The surface this nanobody covers on the DUF1795 domain-containing protein from Nonomuraea phyllanthi combines one face of a helix, part of a strand, and loops bearing prolines and tryptophans.

Target sequence: MEKPDFGYAVHVPQGWDESLPDMKISPWETARFGDPADRRHNFTVYRAPTPPIWTASETAERVQARLKATGFGEFQITSAEIDGRAGTRLDGVKRDAGRTWAIRQYFVVAHDVCFTLGFGSFMPEEDDWLFTAMAERFEILALA

Starting nanobody: EVQLVESGGGLVQAGGSLRLSCVASGIDIGYFPYAWYRQPPGNERDWVATIADRETYYADSVKGRFTVSRDNAKNTLYLQMNSLEPEDTATYYCWDAQLKIWGQGTLVTVSS

Every structure and binding outcome here is computed rather than measured. Numbering runs sequentially along each chain, without an antibody scheme, and residues belong to the binder unless labelled as the target's. The starting nanobody is the first working design.

## Candidate 1

Problem: Is Y31→F + Q98→Y + L99→F something I'd regret ordering, binding-wise?

Solution: Probably; predicted binding gets far worse. In the working design, Y31 in CDR1 rests against target P51 and W54. In CDR3, Q98 hydrogen-bonds to target R66, and L99 lies against target R66 and T70. The variant cannot be placed reliably, and no single substitution can be blamed.

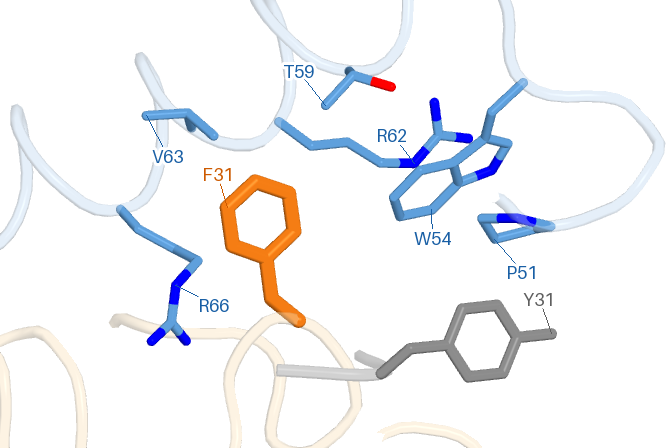
Y31→F is overlaid on the earlier pose, with the old side chain gray, the new one orange, and target residues including P51 and W54 blue. Each close-up shows one of several predicted models, with close polar atoms joined by dashes; some don't hold up in repeat predictions, and the text doesn't count them.

## Candidate 2

Problem: Judge the F32→N variant: does binding to the target drop?

Solution: Yes, it is predicted to drop steeply. F32 in CDR1 nestles against target W28, V63 and R66. No dependable pose emerges with asparagine, which is probably too small and polar to cover that patch.

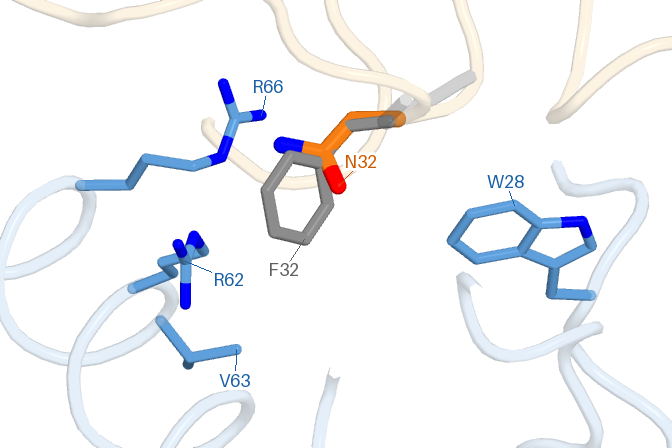
F32→N is overlaid on the earlier pose beside target W28, V63 and R66.

## Candidate 3

Problem: Would K100→P disrupt binding to the target?

Solution: Yes, modelled binding is severely disrupted. K100 in CDR3 only grazes target I25, S26 and E29, so its contacts hardly explain why the variant lacks a reliable pose. Proline restricts the backbone and may distort the loop.

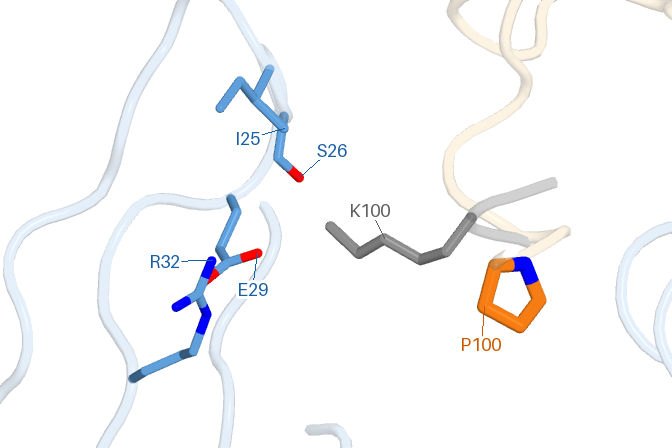
K100→P is overlaid on the earlier pose near target I25, S26 and E29.

## Candidate 4

Problem: Would D28→E + D53→G hurt how this binder sticks to the target?

Solution: No, it is predicted to help greatly. Position 28 in CDR1 keeps its backbone hydrogen bond to target R66. In CDR2, D53 sits against target P49, whereas glycine merely brushes target W28. Removing a charge from nonpolar surroundings may be the benefit, though neither substitution is tested alone. This becomes the working design.

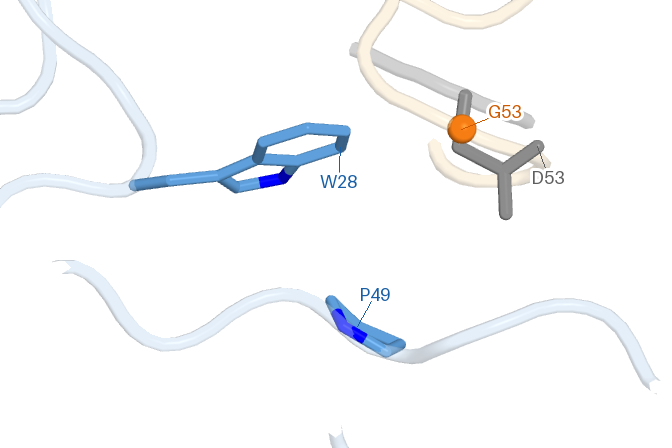
D53→G is shown with target W28 and P49.

## Candidate 5

Problem: Would I regret ordering E28→D + G30→S + G53→Y?

Solution: No, it improves predicted binding. The restored D28 keeps the backbone bond, and position 30 in CDR1 makes no lasting contact either way. Y53 reaches target P49 and P51, plausibly helping because aromatic rings stack well on proline.

Meanwhile, Y31 gains contact with target W28 and P51 and a hydrogen bond to the backbone of target P49, while F32 leaves target W54. All three substitutions carry forward and share the credit.

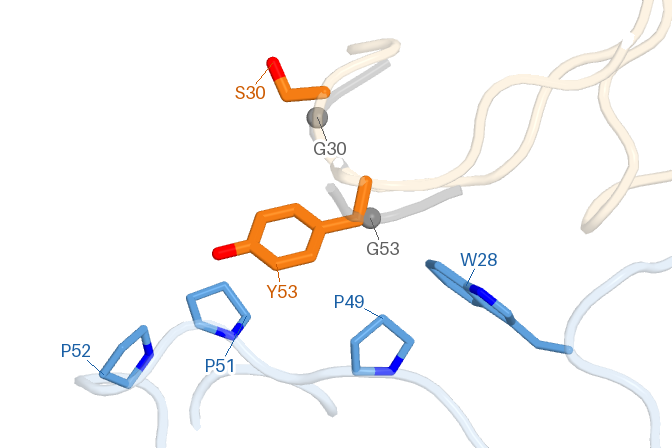
G53→Y and G30→S are shown with target W28, P49 and P51.

## Candidate 6

Problem: Judge G26→S + F32→Y: does binding drop?

Solution: Yes, computed binding drops. Position 26 in CDR1 skims target A69 before and after. F32 contacts target R62, V63 and R66, but tyrosine meets target W28 and R66 instead, and I27 loses its contact with target R66. The added hydroxyl may fit poorly against the helix, although its effect is not isolated.

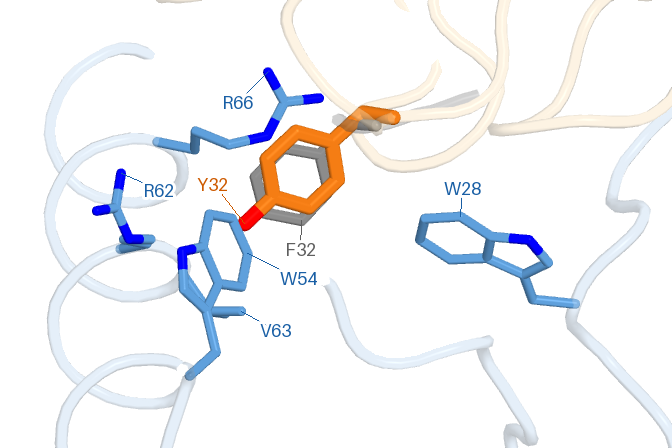
F32→Y is shown among target W28, R62, V63 and R66.

## Candidate 7

Problem: Would S30→G + Y34→H + Y53→D disrupt binding?

Solution: Yes, the predicted disruption is large, and no trustworthy pose remains. S30 has no steady contact to lose, but Y34 in CDR1 hydrogen-bonds to target R66, and Y53 covers target P49 and P51. Histidine may fall short of the arginine, and aspartate probably suits the prolines poorly.

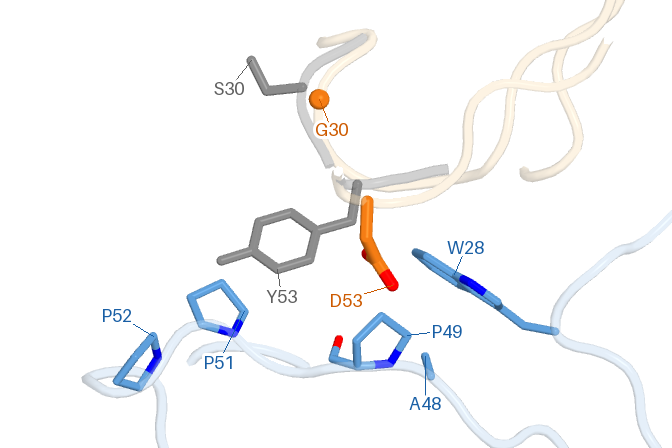
Y53→D and S30→G are overlaid on the earlier pose with target W28, P49 and P51.

## Candidate 8

Problem: Would D28→G hurt how the binder sticks?

Solution: No, the prediction shows no real effect. Glycine keeps the hydrogen bond to target R66. That bond uses the binder's backbone, which likely explains why aspartate, glutamate and glycine all serve. The working design retains D28.

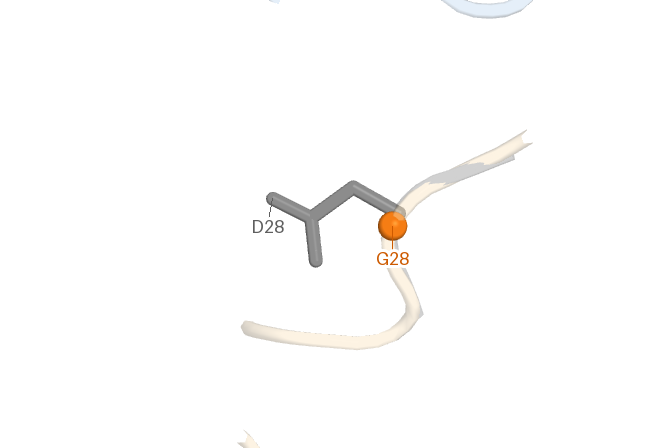
D28→G is shown with no target residue near enough to draw.

## Candidate 9

Problem: Is L99→Y an order I'd regret?

Solution: Probably; expected binding gets much worse. Leucine fits against target R66 and T70, while the tyrosine variant has no convincing placement. This spot on the helix may lack room for a long, rigid side chain.

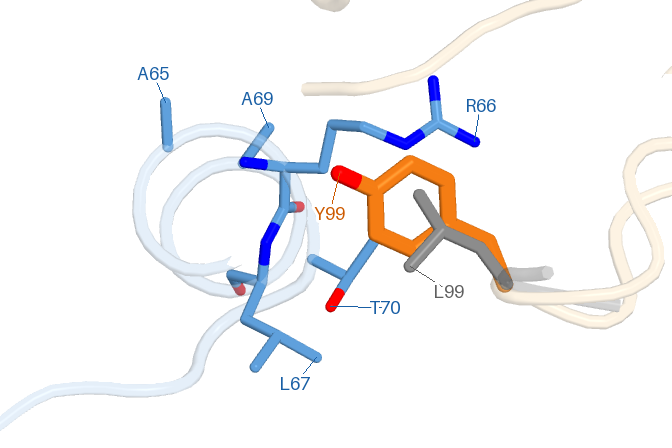
L99→Y is overlaid on the earlier pose beside target R66 and T70.

## Candidate 10

Problem: Judge the Y31→S variant: does binding fall?

Solution: Yes, modelled binding falls. Serine still touches target P51 and W54 but loses target W28 and the hydrogen bond to the backbone of target P49. A52 also leaves target W28. D28 gains a salt bridge to target R62, and F32 picks up target W28 and W54, yet these apparently cannot replace tyrosine's reach.

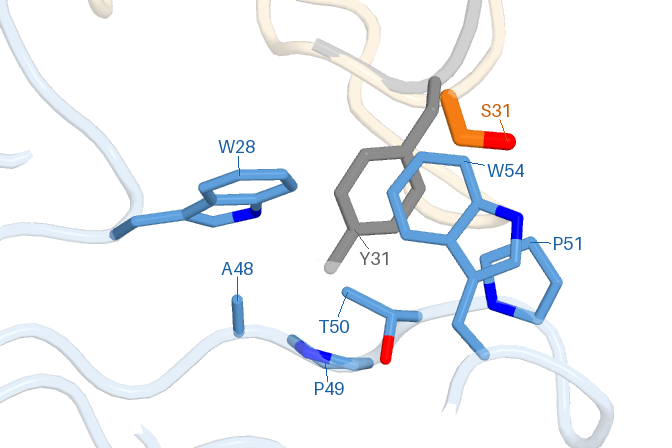
Y31→S is shown with target W28, P49, P51 and W54.

## Candidate 11

Problem: Would I27→F + Y31→Q disrupt binding?

Solution: Yes, predicted binding suffers badly, leaving the pose uncertain. I27 in CDR1 normally leans on target R66, where phenylalanine may be too bulky. Glutamine lacks the ring that Y31 sets against target W28, P51 and W54. Either could be responsible.

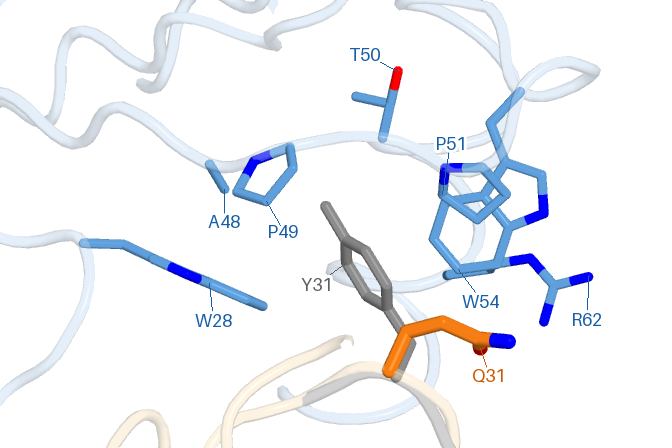
Y31→Q is shown near target W28, P49, P51 and W54.

## Candidate 12

Problem: Would F32→L + Y53→K + L99→I hurt the binder's grip?

Solution: Yes, it is predicted to hurt greatly. The substitutions remove one ring from target R62, V63 and R66 and another from target P49 and P51, and alter the branching beside target T70. Poorer packing is plausible, but there is no reliable pose to confirm it.

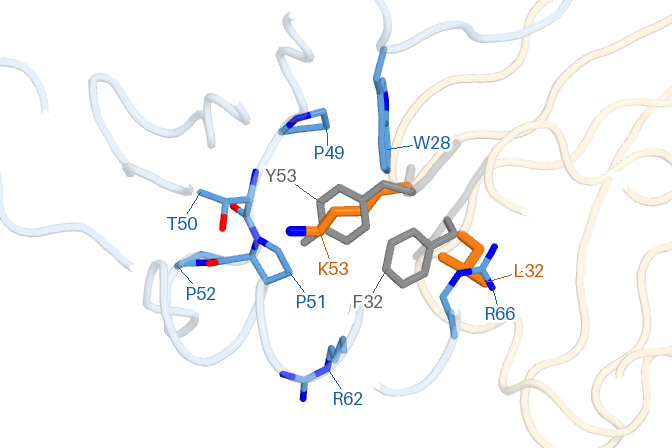
Y53→K and F32→L are overlaid on the earlier pose with target P49, P51, R62 and R66.

## Candidate 13

Problem: Is A97→V something I'd regret ordering?

Solution: No, computed binding improves. A97 in CDR3 only skims target I25, S26 and P27, whereas valine settles against target S26, perhaps filling spare space. A52 gains contact with target P27, and Y57 with target K24.

The gain comes even though D28 and Q98 lose their hydrogen bonds to target R66 and K100 loses a salt bridge to target E29. V97 joins the working design.

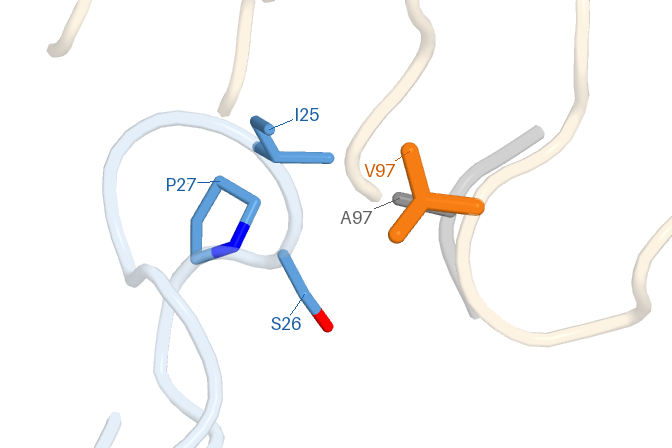
A97→V is shown beside target I25, S26 and P27.

## Candidate 14

Problem: Judge Y31→H + T50→F + L99→R: does binding drop?

Solution: Yes, predicted binding drops sharply, with no credible pose. T50 in CDR2 hydrogen-bonds to the backbone of target K24 and touches target P27; phenylalanine adds bulk and has no hydroxyl. Histidine shortens the reach of position 31, and R99 would put positive charge beside target R66. Any of these might contribute.

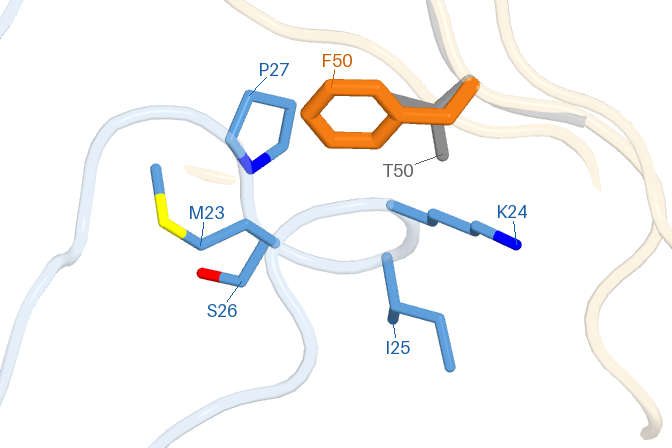
T50→F is overlaid on the earlier pose near target K24 and P27.

## Candidate 15

Problem: Would F32→L + T50→L disrupt binding?

Solution: Yes, heavy disruption is predicted, and the variant's placement is unresolved. Leucine offers neither the flat face that F32 presents to target R62, V63 and R66 nor a hydroxyl for the backbone of target K24. Hydrophobicity alone seems insufficient at one or both positions.

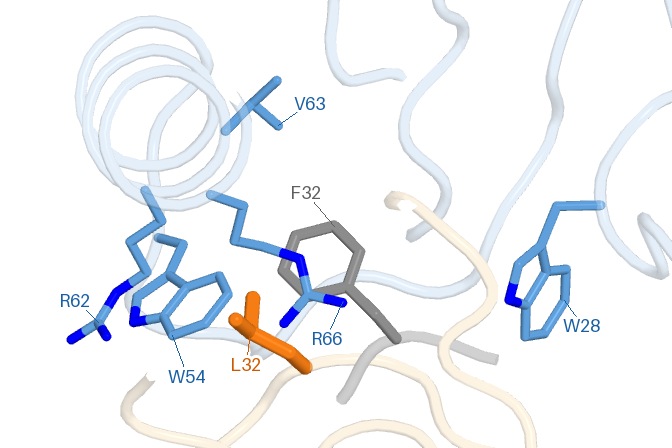
F32→L is shown with target R62, V63 and R66.

## Candidate 16

Problem: Would A52→G + Y53→G + Q98→H hurt how the binder sticks?

Solution: Yes, it is expected to hurt. A52 and Y53 in CDR2 together cover target P27, W28, P49 and P51, while the glycines only brush target W28. Y31 also loses target W28 and its bond to target P49.

Histidine turns Q98's glancing contact with target R66 into packing and a hydrogen bond, D28 bonds to target R62 and R66, and F32 reaches target W54. The losses apparently outweigh these gains.

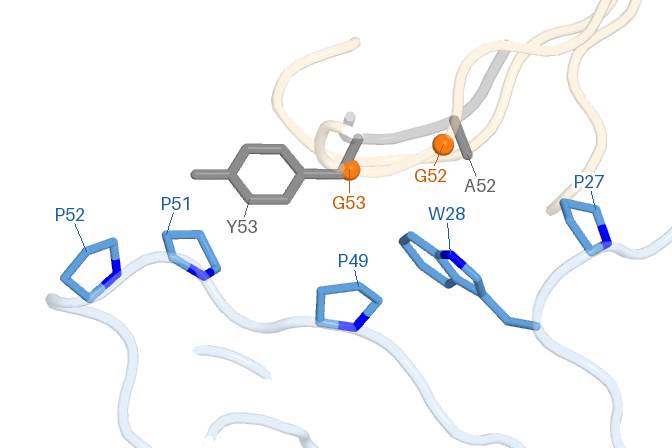
Y53→G and A52→G are shown with target P27, W28, P49 and P51.

## What the target wants

The best design is candidate 13, which carries G30→S + D53→Y + A97→V relative to the start and is predicted to bind far better.

Final sequence: EVQLVESGGGLVQAGGSLRLSCVASGIDISYFPYAWYRQPPGNERDWVATIAYRETYYADSVKGRFTVSRDNAKNTLYLQMNSLEPEDTATYYCWDVQLKIWGQGTLVTVSS

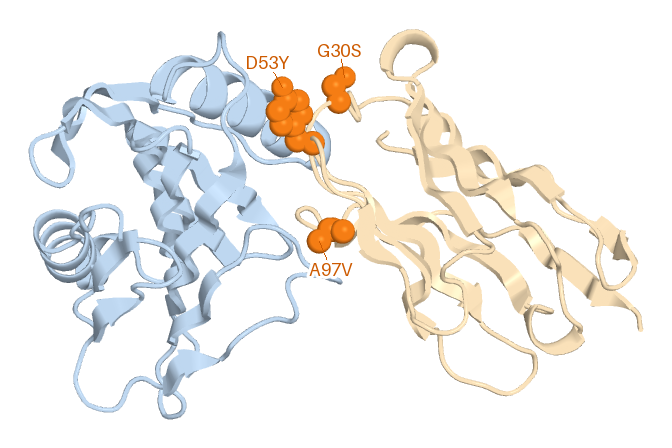
The whole final complex shows the target in pale blue, the binder in pale orange, and side chains that differ from the start as orange spheres.

Around target W28, P49 and P51, the predictions favor tyrosines at 31 and 53, with the clearer evidence for Y31. Against the target helix they favor phenylalanine at 32 and leucine at 99, while Y34 and D96 supply a hydrogen bond and a salt bridge to target R66. Along the target loop from K24 to P27, they favor compact side chains: valine at 97 and probably T50 and A52, which are never changed alone.

Position 28 tolerates variety. The predictions argue against serine at 31, asparagine at 32, tyrosine at 99, proline at 100 and, less directly, charge at 53 or bulk at 50. Overall, they appear to favor close packing on the target's loops over extra polar bonds to its helix.